# Nanobody design against the Rhizorhabdus dicambivorans (2Fe-2S)-binding protein

The target is the (2Fe-2S)-binding protein of Rhizorhabdus dicambivorans.

Target sequence: MLAADRQSHPMPGEIVPEQKFVPTISFTDVPSGKYVRHVVEGHDLLISRLRDDIYVVENLCSHQRQPLARGRIVGGSIACPVHGGMFDLRTGCAVKFPASRPIRIYASRVVDGIVEVDVGGA

Starting nanobody, numbered sequentially along the chain: EVQLVESGGGLVQAGGSLRLSCVASGITLGRYASAWYRQPPGNERDWVATIIGGRLFYADSVKGRFTVSRDNAKNTLYLQMNSLEPEDTATYYCWDNRSRIWGQGTLVTVSS

The two are predicted to dock like this:
Amino acid sequence: MLAADRQSHPMPGEIVPEQKFVPTISFTDVPSGKYVRHVVEGHDLLISRLRDDIYVVENLCSHQRQPLARGRIVGGSIACPVHGGMFDLRTGCAVKFPASRPIRIYASRVVDGIVEVDVGGA
Amino acid sequence: EVQLVESGGGLVQAGGSLRLSCVASGITLGRYASAWYRQPPGNERDWVATIIGGRLFYADSVKGRFTVSRDNAKNTLYLQMNSLEPEDTATYYCWDNRSRIWGQGTLVTVSS
């Protein structure tokens, strides 16, 4: 999605706005069951690996806007280190009180061993 | 100015099907994560399905019966619900991960 509120309306034969995948870190820099914090183009990300899949979430707990970094991964979720609210790393869902609102998640892919994250050019 | 409007809810017999729609304005859904949640009567809002970057995720209770999809040309998120059960009775909400807003909800009632 482009910058806030700019709408690209479809037309016959039109170009759908492209995703904006940016390179980040090597896939092998993220051990299975772990995550690495990475900042790119103003996005503060946690790049996690669950088995061989990469999942990317914002480094911001939706409860009181605290960083999620230093939180532990438990059963595919990350626990906020401040108050223990938990979020599913695949979907951003709040799964344990006091978390109640989902966190932002980002599309990702691995190209030639590098994790790319769609930060949306908007 | 960002709005999500759900529709397609109603009363349906168990075993039946419904398709829910969520039309977005003020944002383009196709670039970001979109999700369906539901709130059964007297209960908390539960996650149902998420679409992000060509990946689809479903709650265990709906796998194989529900399908989430997105039509970029119509800026619309869909939830196809098949083999409906009374336990699927809930208000269904659309969620946009970028704007962090909810729609107003559409009620689905599944009778036995």

The structures and binding effects described here may be plausible, but all are computed and none is measured.

## CDR1 and the central contact patch

Step 1 makes Arg31Tyr in the binder's CDR1, and predicted affinity is much higher than for the starting design. The arginine hydrogen bonds to the backbone of target Glu18, whereas the tyrosine rests against target Gln19. The pose shifts, adding hydrogen bonds from binder Tyr32 to the backbone of target Gly121 and from binder Arg55 to target Tyr55. The gain may owe more to removing a long, charged side chain and letting the binder resettle than to the ring itself. This design becomes the incumbent, the best so far and the base for the next substitution.

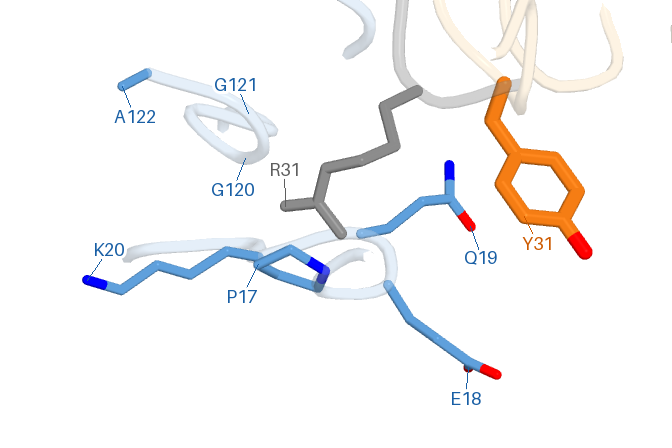
Arg31Tyr near target Glu18, Gln19 and Gly121, with the old side chain in gray, the new one in orange and target residues in blue. Dashes in these pictures mark polar contacts in a single prediction; only those that persist from model to model count as bonds in the text.

Step 2 tries Ala33Arg, also in CDR1, and predicted affinity is much lower. The alanine's methyl group sits against target Ile105, while the arginine variant cannot be placed reliably on the target. A long, charged side chain probably does not fit this close, nonpolar contact. Ala33 stays.

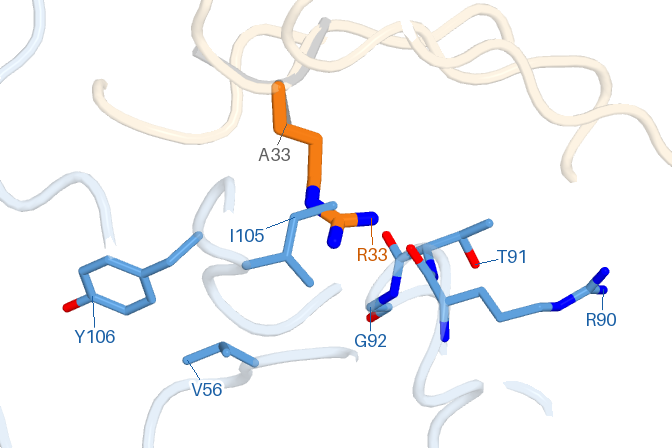
Ala33Arg laid onto the earlier design's pose, near target Thr91, Ile105 and Tyr106.

In step 3, Thr50Glu and Ile52Thr in CDR2 together give much lower predicted affinity. In the incumbent, Thr50 only grazes target Thr91 and Ile105, and binder Ile52 lies across target Ile105, Tyr106 and Ala107. The variant has no dependable binding pose. Burying a carboxylate could be costly, as could trading isoleucine for a smaller, polar residue, but the effects cannot be separated. Neither substitution is kept.

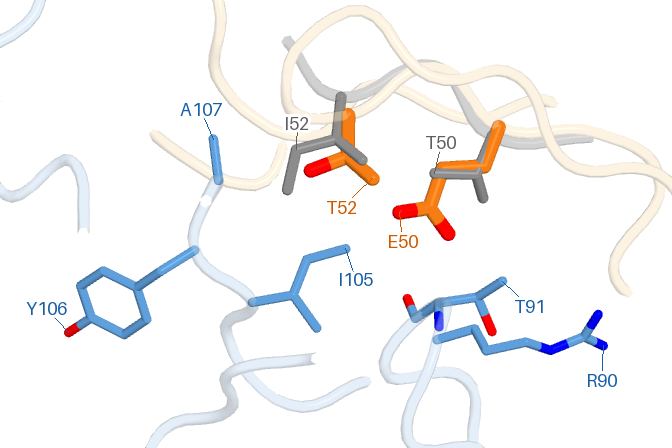
Thr50Glu and Ile52Thr laid onto the earlier design's pose, with target Thr91, Ile105, Tyr106 and Ala107.

## CDR3 and the loop around target Arg104

Step 4 pairs Trp95Ile with Asn97Glu in CDR3. Predicted affinity is much lower. Binder Trp95 normally lies against target Pro102, while binder Asn97 contacts target Arg104 and hydrogen bonds to the backbone of target Ile103 and Ile105. With both replaced, no convincing complex emerges. Isoleucine lacks the flat ring that suits a proline, and glutamate is longer than asparagine and cannot donate a side-chain hydrogen bond. Either difference might be responsible, and the incumbent stands.

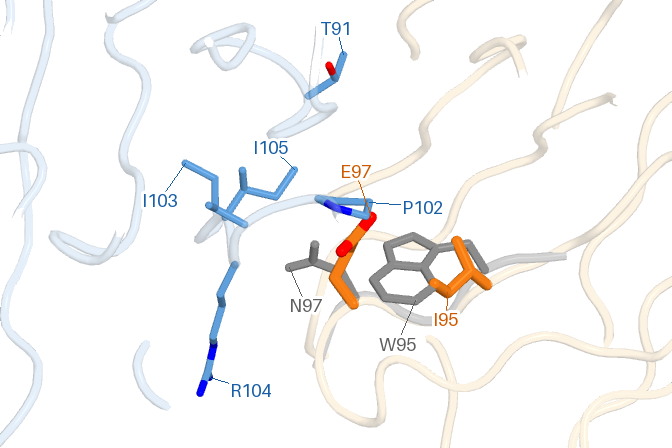
Trp95Ile and Asn97Glu laid onto the earlier design's pose, beside target Pro102, Ile103, Arg104 and Ile105.

With Arg100Gln in CDR3, step 5 yields higher predicted affinity. The arginine forms a salt bridge with target Glu58 but also sits near the positive charge of target Arg65. Glutamine gives up the bridge and hydrogen bonds through its backbone to target Arg101. Binder Tyr37 now meets target Pro102, and the backbone of binder Arg98 bonds to target Arg104. Relief of repulsion and these added contacts plausibly outweigh the lost ion pair. Gln100 joins Tyr31 in the incumbent.

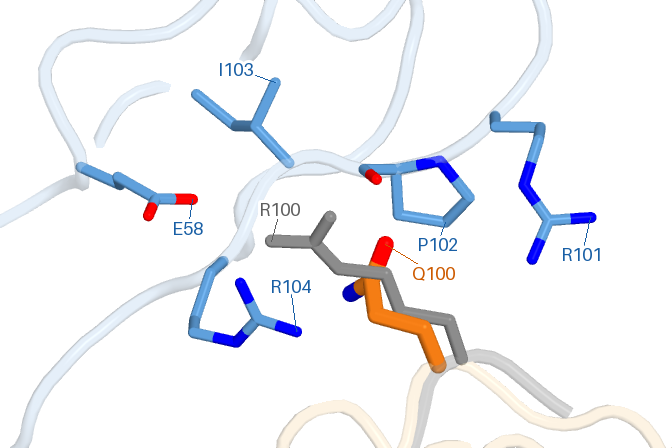
Arg100Gln with target Glu58, Arg101, Pro102 and Arg104.

## The interface rim and the target's terminal segments

Step 6 returns to CDR1 with Tyr31Asn, and predicted affinity is about the same. Asparagine touches target Gln19 as tyrosine does, suggesting that this contact needs no large ring. Elsewhere, binder Gln100 gains a hydrogen bond to target Arg101, and binder Tyr37 loses contact with target Cys93. The incumbent keeps Tyr31.

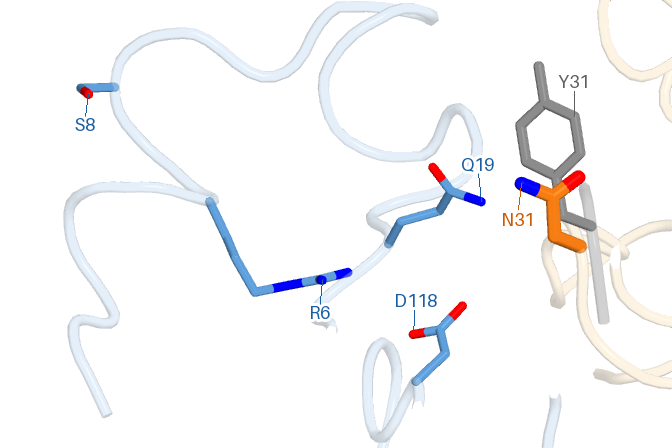
Tyr31Asn among target Arg6, Ser8, Gln19 and Asp118.

Step 7 combines Tyr32Leu in CDR1 with Arg98Ser in CDR3, leaving predicted affinity much lower. Binder Tyr32 lies against target Gly120 and hydrogen bonds to the backbone of target Glu18 and Gly120. Leucine, with no hydroxyl, simply contacts target Gly121. Binder Arg98 rests on target Gly121 and bonds through its backbone to target Arg104, whereas serine loses that bond and hardly reaches the glycine. New contacts from binder Tyr31 to target Val16 and binder Asn97 to target Ile105 apparently do not compensate. The loss cannot be assigned to either substitution alone, and both are dropped.

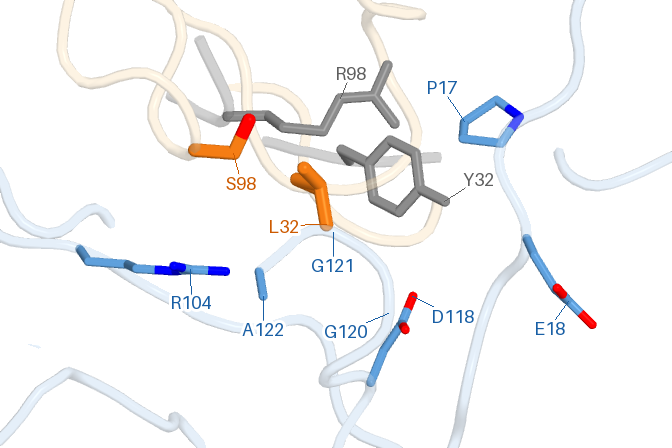
Tyr32Leu and Arg98Ser with target Glu18, Arg104, Gly120 and Gly121.

Ser34Met, at the end of CDR1, lowers predicted affinity in step 8. Neither serine nor methionine makes a consistent contact with the target, so the contacts do not explain the result. The incumbent is unchanged.

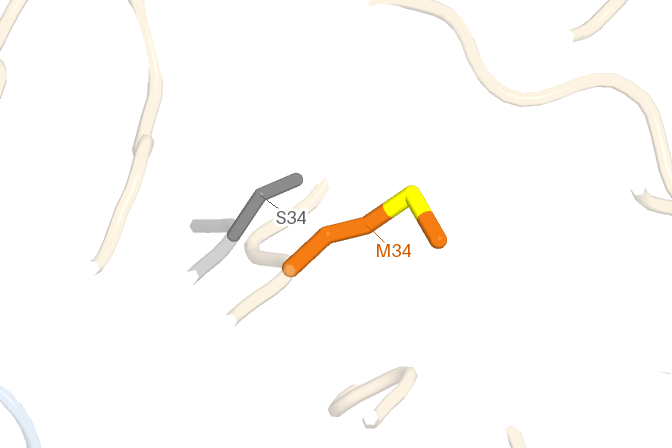
Ser34Met, with no target residue close enough to be drawn.

Step 9 makes Arg55Val in CDR2, and predicted affinity is much lower. The arginine lies along target Tyr55 and hydrogen bonds both to it and to the backbone of target Ile54. Valine has no lasting contact, probably because it lacks the reach and the polar tip needed at this strand. Binder Thr28 picks up target Ile15, but binder Arg98 loses its backbone bond to target Arg104. Arg55 is retained.

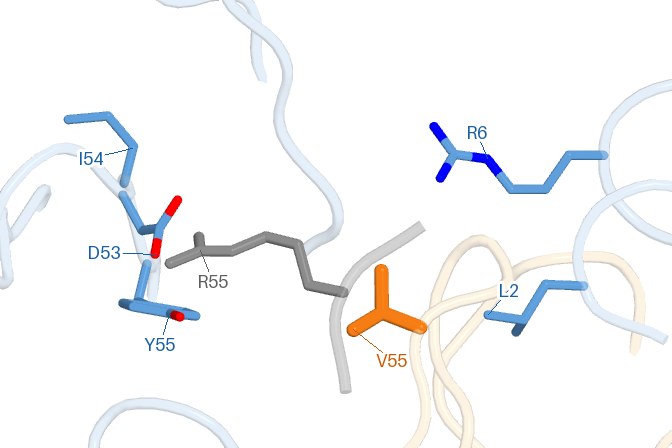
Arg55Val beside target Asp53, Ile54 and Tyr55.

For Arg98Phe in CDR3, step 10, predicted affinity is lower. Phenylalanine keeps the arginine's contacts with target Arg104 and Gly121 and also reaches target Ile15 and Pro17. In the shifted pose, binder Gly26 forms a backbone-to-backbone hydrogen bond with target Ile15, and binder Ile27 meets target Ile15 and Pro17. However, binder Tyr32 loses its hold on target Gly120, and binder Asn97 loses its bond to the backbone of target Ile103. The added nonpolar contact seems insufficient in this variant, which is set aside.

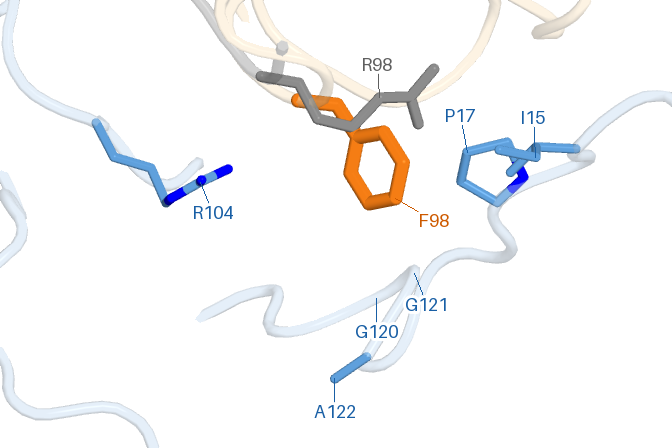
Arg98Phe with target Ile15, Pro17, Arg104 and Gly121.

Step 11, Tyr31Phe in CDR1, leaves predicted affinity essentially unchanged. Both rings sit against target Gln19, so the hydroxyl appears dispensable. Binder Thr28 gains contact with target Ile15, while binder Tyr37 parts from target Cys93. Tyr31 remains in the incumbent.

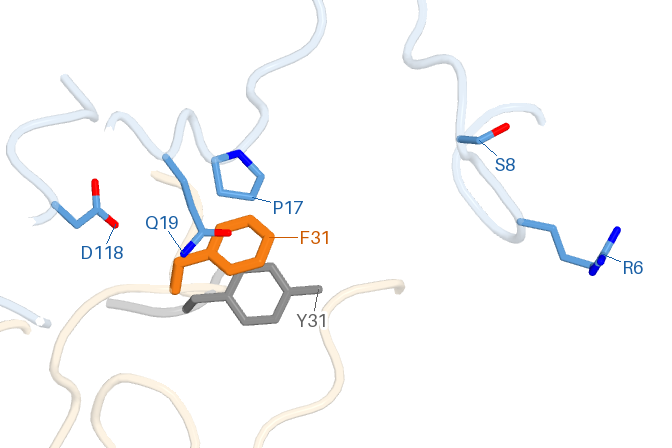
Tyr31Phe near target Pro17, Gln19 and Asp118.

Step 12 introduces Ile27Trp and Thr28Val in CDR1, with little change in predicted affinity. Neither residue at binder position 27 engages the target consistently. Binder Thr28 rests on target Val16, whereas valine only brushes target Glu14 and Val16. As the pose moves, binder Asn97 gains contact with target Ile105 but loses its bond to target Ile103, and binder Tyr32 loses its bond to target Glu18. The contacts do not make clear why these losses cost so little. The pair is not carried forward.

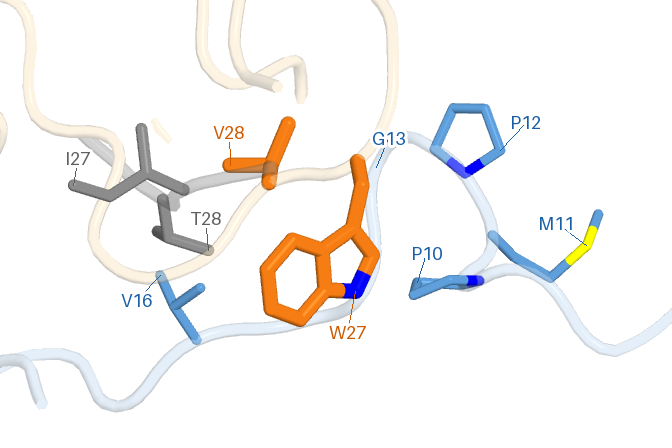
Ile27Trp and Thr28Val, with the old binder laid onto the new pose, near target Pro10, Met11, Pro12, Gly13 and Val16.

After Tyr31Ser in step 13, predicted affinity is about level with the incumbent's. Serine keeps the contact with target Gln19 and adds a hydrogen bond to target Asp118, while the pose shifts and binder Tyr37 leaves target Pro102. Tyrosine, asparagine, phenylalanine and serine thus fare alike at this CDR1 position. That suggests the gain in step 1 comes mainly from removing arginine, perhaps because target Arg6 is nearby. The incumbent still carries Tyr31.

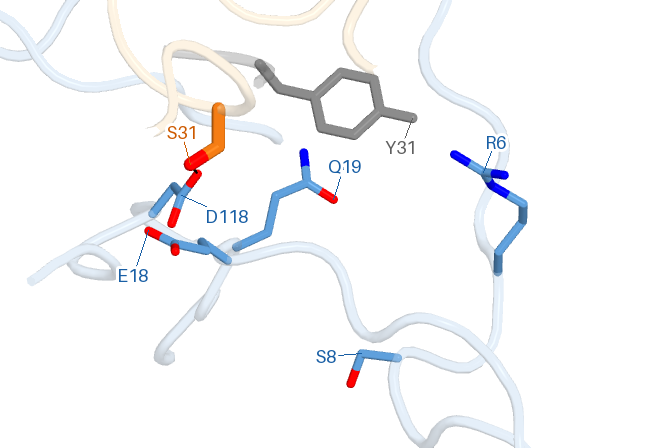
Tyr31Ser with target Arg6, Glu18, Gln19 and Asp118.

## The surface spanning target Ile105 and Gly121

Step 14 changes adjacent CDR3 residues through Asn97Tyr and Arg98His, and predicted affinity is much lower. The original pair hydrogen bonds along target Ile103, Arg104 and Ile105 and touches target Gly121. The variant's placement is too uncertain to give contacts. A bulky tyrosine may be unable to take over the asparagine's close fit to the target backbone. This would agree with step 4, although neither step changes binder Asn97 alone. Both substitutions are discarded.

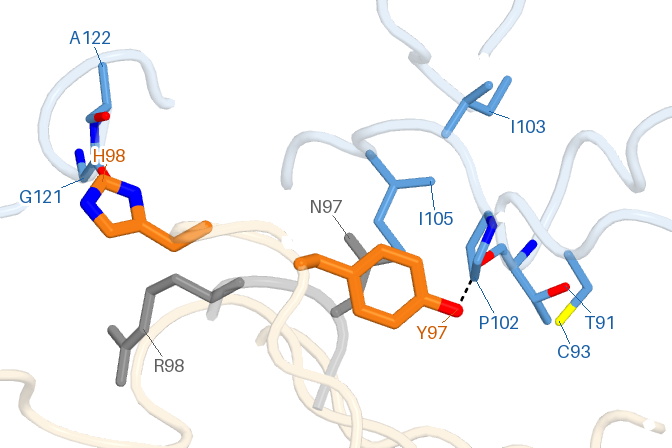
Asn97Tyr and Arg98His with target Pro102, Ile103, Ile105, Gly121 and Ala122.

Step 15 combines Ser34Met in CDR1 with Arg98Tyr in CDR3, and predicted affinity is higher. Binder position 34 again has no stable target contact. The tyrosine preserves the arginine's backbone bond to target Arg104 and its contact with target Gly121, and extends over target Ile15, Pro17 and Ala122, a nonpolar surface suited to a ring. The pose shifts so that binder Gly26 pairs with the backbone of target Ile15, and binder Ile27 settles on target Ile15 and Pro17. In exchange, binder Tyr31 leaves target Gln19, and binder Tyr32 loses its bonds to target Glu18 and Gly120.

Since Ser34Met alone lowers predicted affinity, Tyr98 appears to supply the gain, at least when Met34 is present. Whether it needs Met34 is untested. Phe98 makes very similar contacts yet lowers predicted affinity, so ring packing is not the whole explanation, and the hydroxyl, the methionine or both may matter. Both substitutions enter the incumbent.

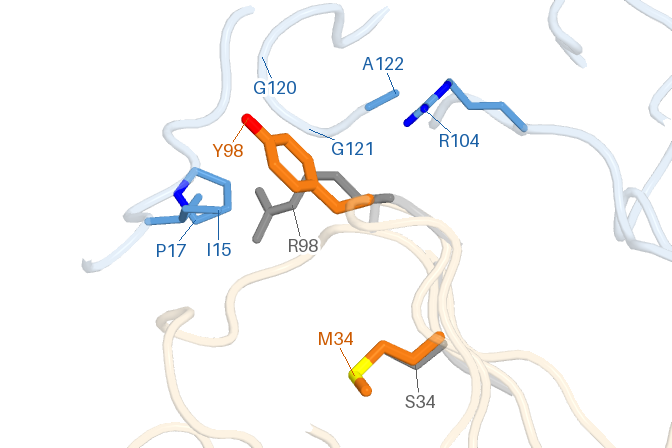
Ser34Met and Arg98Tyr, with target Ile15, Pro17, Arg104, Gly121 and Ala122.

In step 16, Tyr32Asn in CDR1 and Ile52Arg in CDR2 make predicted affinity much lower. The incumbent's Tyr32 lies against target Pro17 and Gly121, while asparagine only skims target Gly121 and Ala122. Binder Arg52 still touches target Ile105 and hydrogen bonds to the backbone of target Arg90 and Tyr106, but lacks the isoleucine's packing against target Tyr106 and Ala107. Binder Phe57 also loses target Tyr55, although binder Tyr31 regains target Gln19. The new hydrogen bonds probably cannot repay the lost packing, though each substitution's share is unknown. Neither is adopted.

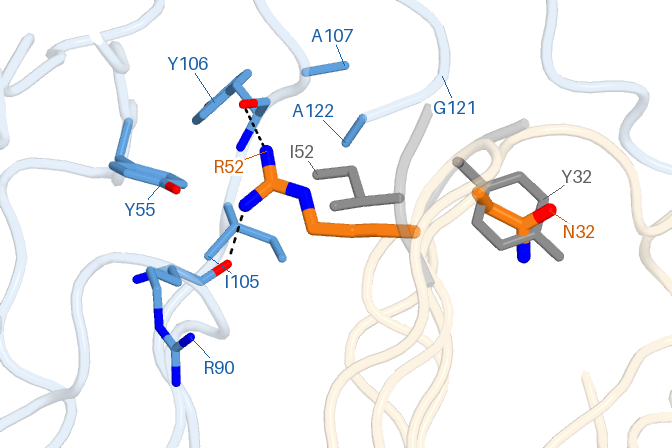
Tyr32Asn and Ile52Arg with target Arg90, Ile105, Tyr106, Ala107, Gly121 and Ala122.

## The interface as a whole

The best design is the incumbent from step 15, carrying Arg31Tyr, Ser34Met, Arg98Tyr and Arg100Gln. Its predicted affinity is much higher than the starting design's, and its interface is modelled with confidence.

Final sequence: EVQLVESGGGLVQAGGSLRLSCVASGITLGYYAMAWYRQPPGNERDWVATIIGGRLFYADSVKGRFTVSRDNAKNTLYLQMNSLEPEDTATYYCWDNYSQIWGQGTLVTVSS

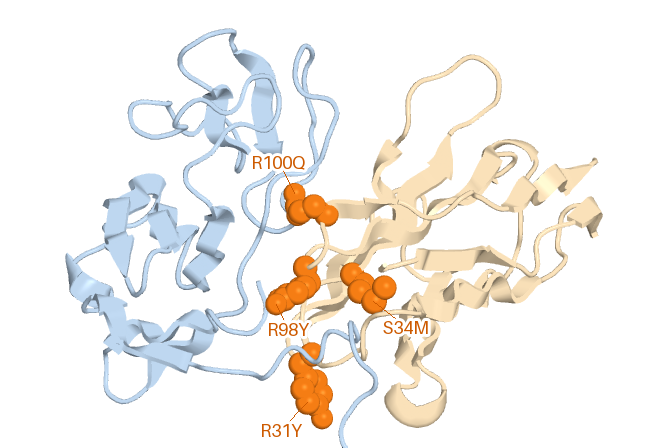
The whole final complex, with the target in pale blue, the binder in pale orange and the side chains that differ from the start as orange spheres.

At the center, the predictions favor close nonpolar contact around target Ile105, with a small residue at binder position 33 and a hydrophobic one such as isoleucine at 52. Aromatic residues surround this patch: binder Trp47 meets target Thr91 and Cys93, binder Phe57 meets target Tyr55, Arg90 and Thr91, and binder Tyr37, Trp95 and Trp102 gather around target Pro102. Of these aromatics, only Trp95 is varied, and only in a pair, so their importance is largely inferred from the structure.

The favored polar residues are binder Arg55, long enough to reach target Tyr55, and binder Asn97, a compact amide against the backbone of target Ile105. At binder position 100, neutral glutamine is preferred to arginine, even at the cost of a salt bridge.

At the rim, the predictions favor binder Tyr98, together with Met34, over target Ile15, Pro17, Gly121 and Ala122. Binder Tyr32 shares this surface, and binder Gly26 to Thr28 run along target Glu14 to Pro17. Binder position 31 accepts every neutral residue tried.

The predictions argue against arginine at binder position 31 or 33, valine at 55, and Met34 or Phe98 introduced alone. They also disfavor new charges at binder positions 50, 52 and 97 and smaller replacements for Tyr32, although that evidence comes only from paired substitutions.